We started from a nanobody directed at a NUDIX domain-containing protein from Bacteroidales. All the structures and binding effects here were predicted by computation, and none was measured in a laboratory.

The target: MEPLVVKICEGWLQSGEHRLVAIMARYRGGWIWVMNRNRSTWELPGGHIETGEEPDETASRELFEETGALDFSMVPLFDYTIQQGSARSDCRMFYAAVTKLGALPQSEIQKIGMFDSPPDELTYEGVQLQLFEAALGYVSES

The starting binder: QVQLVESGGGLVQAGGSLRLSCAASGSITSDDAMGWYRQAPGKQRELVAAILIEVRPPYADSVKGRFTLSRDNAKNTVYLQMNSLKPEDTAVYYCNVLTKNPYWGQGTQVTVSS

A model of the two together, with the target as the first chain:
Amino acid sequence: MEPLVVKICEGWLQSGEHRLVAIMARYRGGWIWVMNRNRSTWELPGGHIETGEEPDETASRELFEETGALDFSMVPLFDYTIQQGSARSDCRMFYAAVTKLGALPQSEIQKIGMFDSPPDELTYEGVQLQLFEAALGYVSES
Amino acid sequence: QVQLVESGGGLVQAGGSLRLSCAASGSITSDDAMGWYRQAPGKQRELVAAILIEVRPPYADSVKGRFTLSRDNAKNTVYLQMNSLKPEDTAVYYCNVLTKNPYWGQGTQVTVSS
């Protein structure tokens, strides 16, 4: 299996071509990570853009579906690409400020966790850390 | 229940300036994220800039240094100051709020003549 390569983009990629979103979500001072039902590793909330959705709509939908977030506000931060061999996906990274978190919906996610910094056991650790660190550069410490 | 009202568009010569406004009402407050997107003829809609407290505003590369996004909390309004306008800035500009249920304004036309 060829390695996954992530590249943080300096500008926005062409609209209409995005396939995935990822979300750095803050709740009560911590960051929300999710664990897929089939894994024992953590990843950022996110998912596939569905037909007819803009990335913003996907990010809002995926955040609720994967974490149970009921009240939040979010902004896009940057685009990135994921490459594996000849396959490329155009992606958008979001920041979300969550103010109300409800019950976790039935989904592919077995649980969520709140962490002050990225947890130790990450799905595709290099990719997740690179995305998190890039996104953190947009967030003020206060 | 949410209303976004964009204004400030118009016709301007290259090198000129415009200030776009987006007034939010309903359940949207000054602590919610707001953004500006634009759609030029024959092109897909692109993000121009966005604002949320605690976050450094992201800008499209093509507008950095020329456009400035700001917020007036008392009026629940965001502004896009557009300086040094170019013909390629010609587009319909849309205000957006990205909460659990995203909402879009109706758009305001900006036309920059050479």

Numbering runs sequentially along each chain, without an antibody scheme. The binder's CDR2 lay across target V75 and Y95 and reached target Y138 and S140. In CDR3, L98 rested against target D56, M74 and F94, and K100 against target F64, L70 and F72. CDR1 touched target S73, while the framework met target W12, S15 and D56. Each variant was built on the best design so far, our baseline, and compared with it.

## Binder positions 56 and 58

Following R56->K and P58->R in CDR2, predicted binding was enhanced. The proline had only grazed the target, whereas R58 lay against target W12, L77 and Y138 and hydrogen-bonded to the L77 backbone. Arginine suits such a site, with a long stem for packing and a polar tip. K56 kept its predecessor's contacts with target Y138 and added a hydrogen bond to the target G137 backbone. Either swap may have helped, and both entered the baseline.

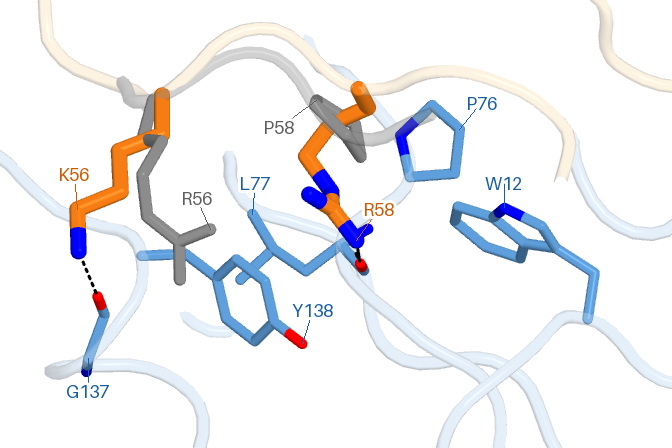
R56->K and P58->R near target W12, L77, G137 and Y138, with old side chains gray, new ones orange and target residues blue. In every panel, a dashed line is a polar contact in that particular model; the discussion ignores those that don't recur across predictions.

## Binder positions 33 and 54

For A33->I with E54->D, the predicted verdict was strongly unfavorable. CDR1's A33 had sat against target S73 and M74, and CDR2's E54 had hydrogen-bonded to target Y95 and S140. The variant could not be placed reliably, so crowding by isoleucine and aspartate's shorter reach remained guesses.

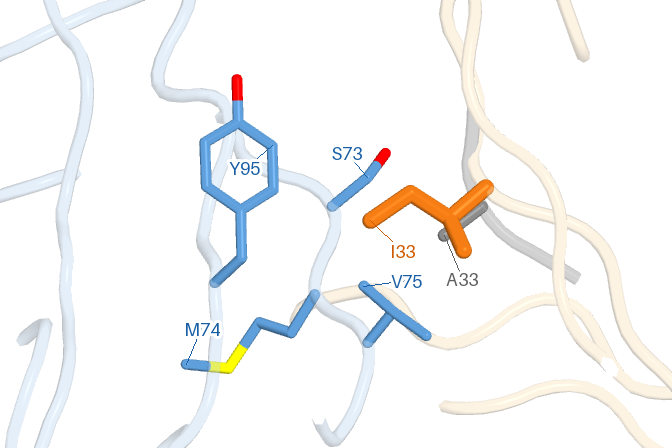
A33->I beside target S73, M74, V75 and Y95.

## Binder positions 32 and 52

D32->G and L52->M moved predicted binding up. In CDR2, leucine had touched target V75 and Y95, and the longer, flexible methionine also reached target S73 and M74. In CDR1, G32 and its neighbor A33 let go of target S73, while T29 gained a hydrogen bond to it. Broader packing, a resettled loop or both could explain the gain. The pair joined the baseline.

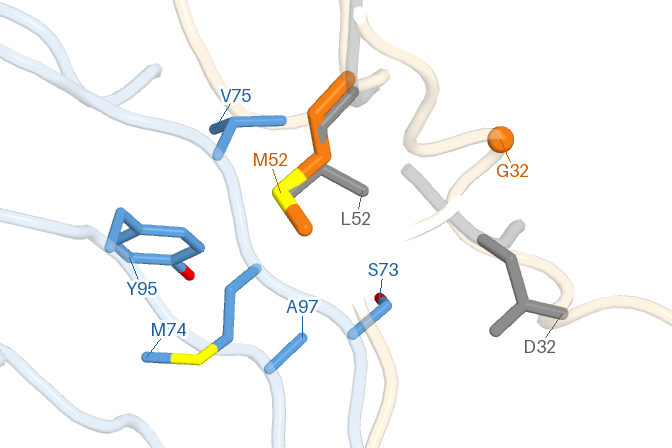
D32->G and L52->M near target S73, M74, V75 and Y95.

## Binder positions 34 and 96

With M34->I and N96->R swapped in, we had a much weaker predicted binder. CDR1 position 34 had little contact either way. In CDR3, arginine replaced asparagine's hydrogen bond to target D56 with salt bridges to target D56 and E57. Attractive as those looked, binder Y37 and A50 lost packing, so the bulkier residue may have disturbed the fit.

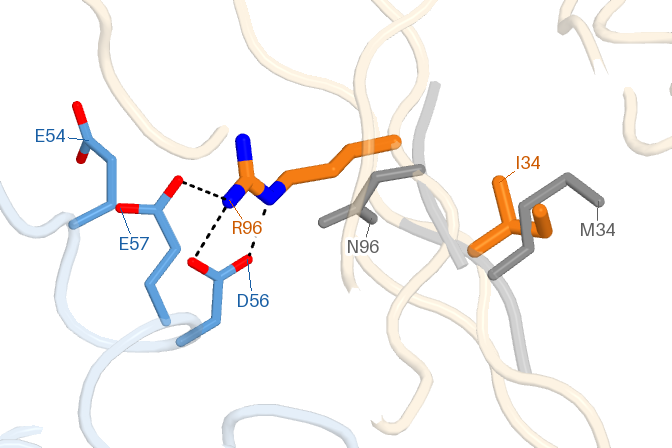
M34->I and N96->R, with target E54, D56 and E57.

## Binder positions 29 and 59

After T29->S and Y59->L, predicted binding was essentially unaltered, and the baseline stood. Serine lost threonine's hydrogen bond to target S73, at little apparent cost. CDR2 position 59 bonded to target W12 through its backbone, which leucine could do as well as tyrosine.

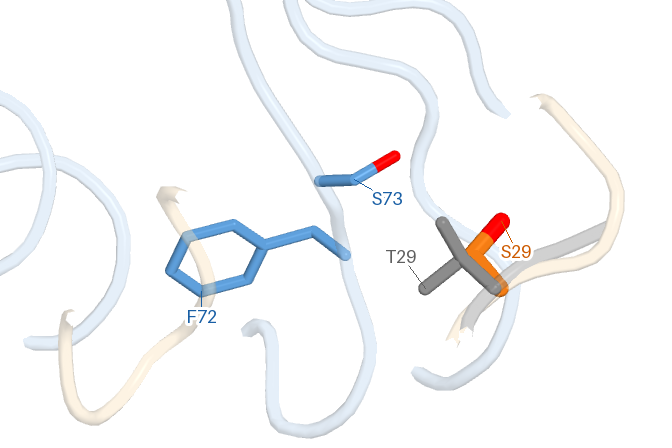
T29->S beside target F72 and S73.

## Binder positions 31 and 59

Looking at D31->T with Y59->F, the computed verdict was neutral, so neither was kept. In CDR1, threonine preserved aspartate's hydrogen bond to target S73, suggesting that no charge was needed there. F59 retained the backbone bond to target W12.

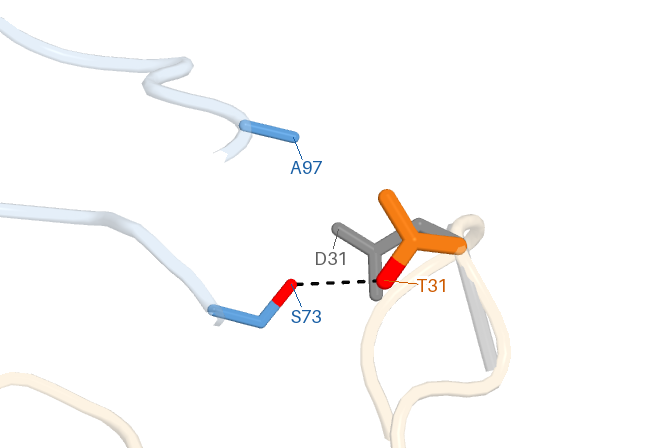
D31->T, with target S73 and A97.

## Binder positions 58 and 98

R58->G and L98->E sent predicted binding far down. Glycine gave up nearly all of arginine's contacts. E98 kept the backbone pairing with target M74 but lost leucine's packing against target D56, M74 and F94. A carboxylate probably fitted poorly between hydrophobic side chains and an aspartate, though either swap could have been costly.

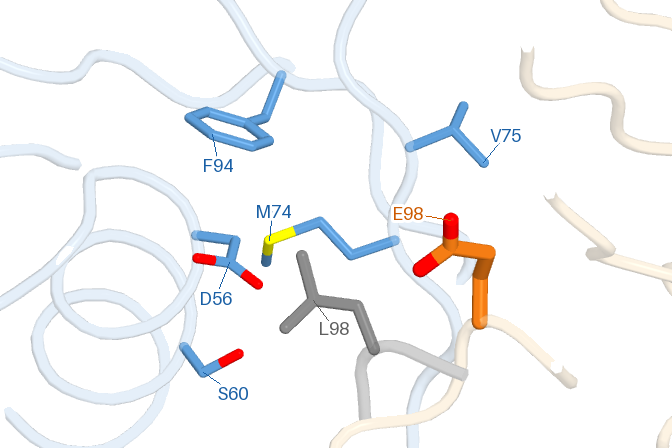
L98->E near target D56, M74 and F94.

## Binder positions 50 and 98

Swapping in A50->L and L98->I gave a weaker predicted binder. Despite its greater size, CDR2's L50 lost alanine's contact with target V75 and kept only that with target P76. I98 no longer reached target F94, and binder M52 withdrew from target S73 and M74. The extra bulk at 50 may have wedged the surfaces apart.

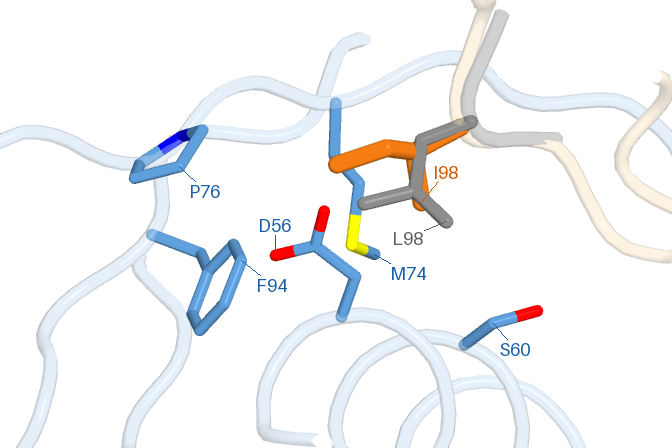
L98->I near target D56, M74 and F94.

## Binder positions 98 and 100

Following L98->I and K100->R, predicted binding hardly changed, and we kept the baseline. This time I98 preserved leucine's contacts, including target F94, which cast suspicion on A50->L in the previous variant. R100 still lay against target F64 and F72, losing target L70 but gaining a backbone hydrogen bond to target S60.

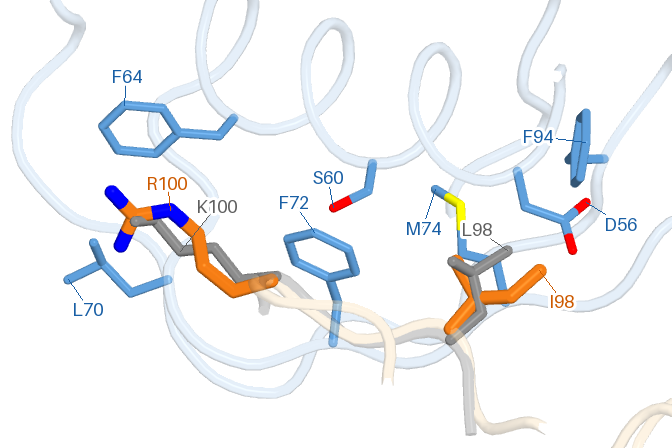
L98->I and K100->R among target S60, F64, L70, F72, M74 and F94.

## Binder positions 52 and 98

For M52->L with L98->K, the modelled verdict was heavily unfavorable. Returning to leucine at 52 surrendered target S73 and M74. K98 formed a salt bridge with target D56 but lost target F94. Even a complementary charge seemed a poor substitute for hydrophobic packing, although the two swaps could not be separated.

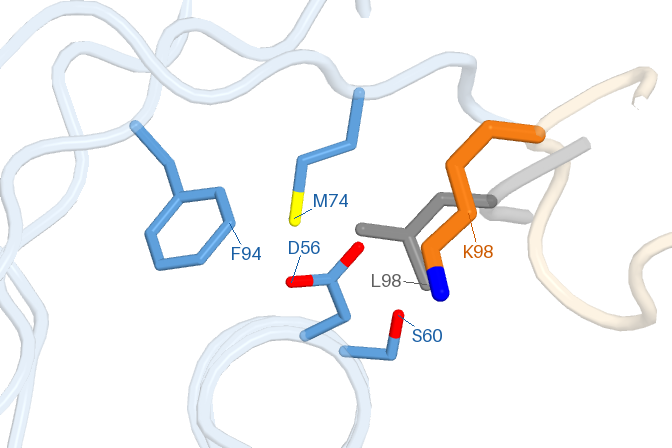
L98->K near target D56, M74 and F94.

## Binder positions 29 and 58

T29->V and R58->M brought predicted binding sharply down. Valine, lacking threonine's hydroxyl, lost its hold on target S73. Methionine retained target W12 but neither the packing on target L77 and Y138 nor the hydrogen bond. Since serine had lost the bond at 29 harmlessly, position 58 was the likelier cause.

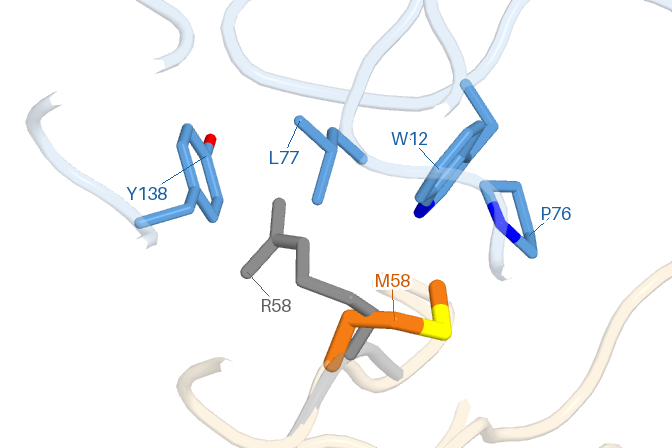
R58->M near target W12, L77 and Y138.

## Binder positions 55 and 59

With V55->D and Y59->D swapped in, the binder was predicted to be far weaker. No dependable binding arrangement emerged, so the new contacts were unknown. CDR2's V55 had nestled against target V75, L77 and Y95, where burying a charge would plausibly cost more than changing the backbone-bonded position 59.

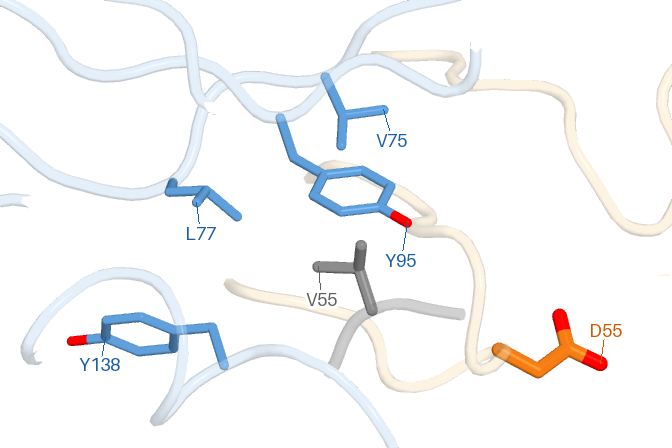
V55->D laid onto the baseline's pose, beside target V75, L77, Y95 and Y138.

## Binder positions 58 and 99

After R58->G and T99->V, predicted binding was reduced. CDR3's V99 kept threonine's backbone bond to target S60 and added packing against target S73. Glycine again left target L77 and Y138 and only brushed target W12, while binder K56 and Y59 lost hydrogen bonds. That pointed toward the missing arginine.

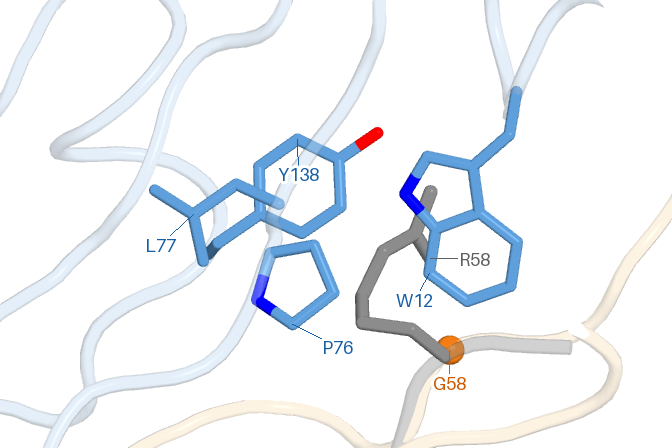
R58->G near target W12, L77 and Y138.

## Binder positions 59 and 98

Looking at Y59->E with L98->I, the predicted verdict was neutral, and the baseline stayed. Isoleucine again matched leucine's contacts, and E59 maintained the backbone bond to target W12. Position 59 could apparently carry a negative charge, making V55->D the stronger suspect in the earlier aspartate pair.

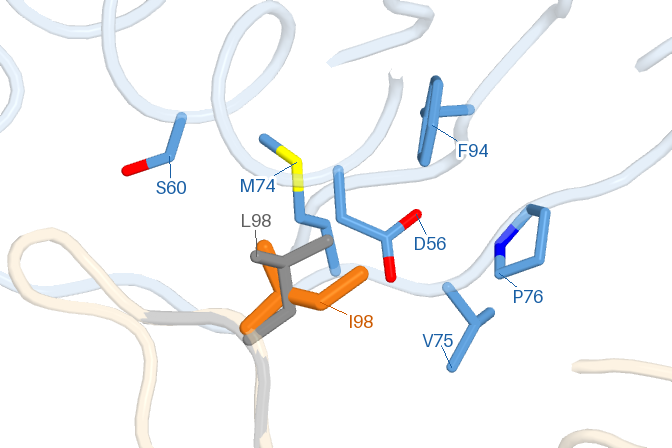
L98->I against target D56, M74 and F94.

## Binder positions 54 and 59

E54->I and Y59->N pushed predicted binding far down. I54 packed against target Y95 and V139 and kept the backbone pairing with target S140, but lost the hydrogen bond to Y95 and another to S140. N59 still bonded to target W12. Given the tolerance at 59, losing glutamate was the more probable cause.

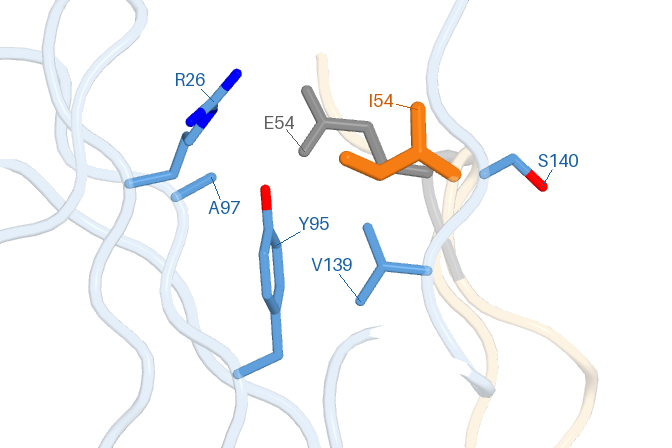
E54->I near target R26, Y95, V139 and S140.

## Binder positions 54 and 58

Swapping in E54->T and R58->V left a much weaker predicted binder. Threonine preserved glutamate's hydrogen bonds, though not its charge. Valine touched target W12 and Y138 but lost target L77 altogether, and binder K56 stopped packing against target Y138. Valine's short reach was a plausible explanation, but threonine could not be cleared.

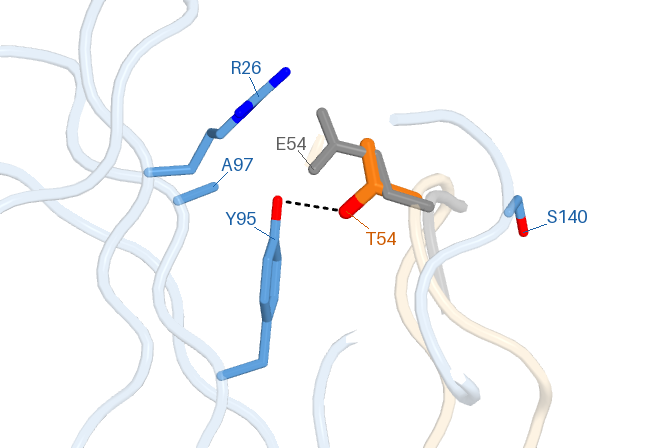
E54->T near target R26, Y95 and S140.

## Binder positions 55 and 98

Following V55->H and L98->T, predicted binding was greatly reduced. Histidine abandoned valine's site on target V75, L77 and Y95 for packing and a hydrogen bond at target V139. The smaller T98 held target M74 but lost target D56 and F94. Both swaps put polar groups where hydrophobic ones had fitted, and either could have mattered.

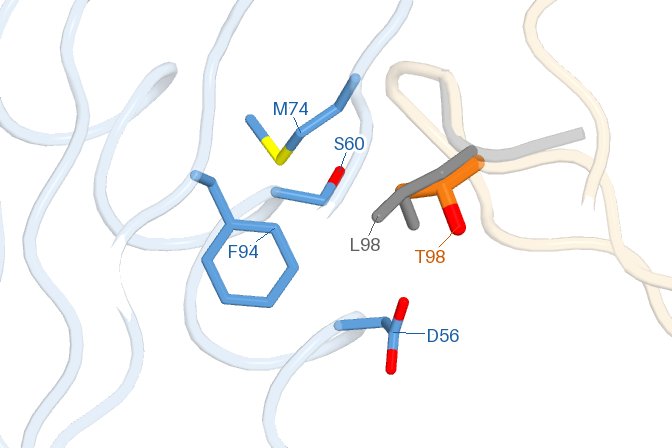
L98->T near target D56, M74 and F94.

## What this target wants

The best design came from the third variant and carried D32->G, L52->M, R56->K and P58->R. It was predicted to bind far better than the start, with a confidently modelled interface.

Its sequence: QVQLVESGGGLVQAGGSLRLSCAASGSITSDGAMGWYRQAPGKQRELVAAIMIEVKPRYADSVKGRFTLSRDNAKNTVYLQMNSLKPEDTAVYYCNVLTKNPYWGQGTQVTVSS

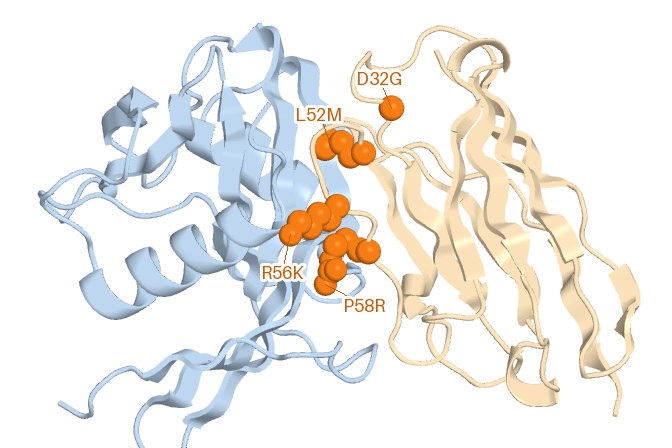
The whole final complex, with the target pale blue, the binder pale orange and the side chains changed from the start as orange spheres.

Because swaps came in pairs, our lessons for single positions were inferences. The predictions favored hydrophobic side chains at the binder's core contacts: methionine at 52 across target S73 to V75 and Y95, valine at 55 against target V75, L77 and Y95, and leucine or isoleucine at 98 against target M74 and F94. They favored arginine at 58, spanning target W12, L77 and Y138, alongside lysine at 56 and glutamate at 54, near target Y95 and S140. Binder position 100 accepted lysine or arginine against target F64 and F72, while 59, bonding through its backbone, accepted varied side chains.

The predictions argued against extra bulk at binder positions 33, 50 and 96, polar or charged residues at 55 and 98, and replacing R58 or E54. New salt bridges to target D56 did not rescue variants that lost packing.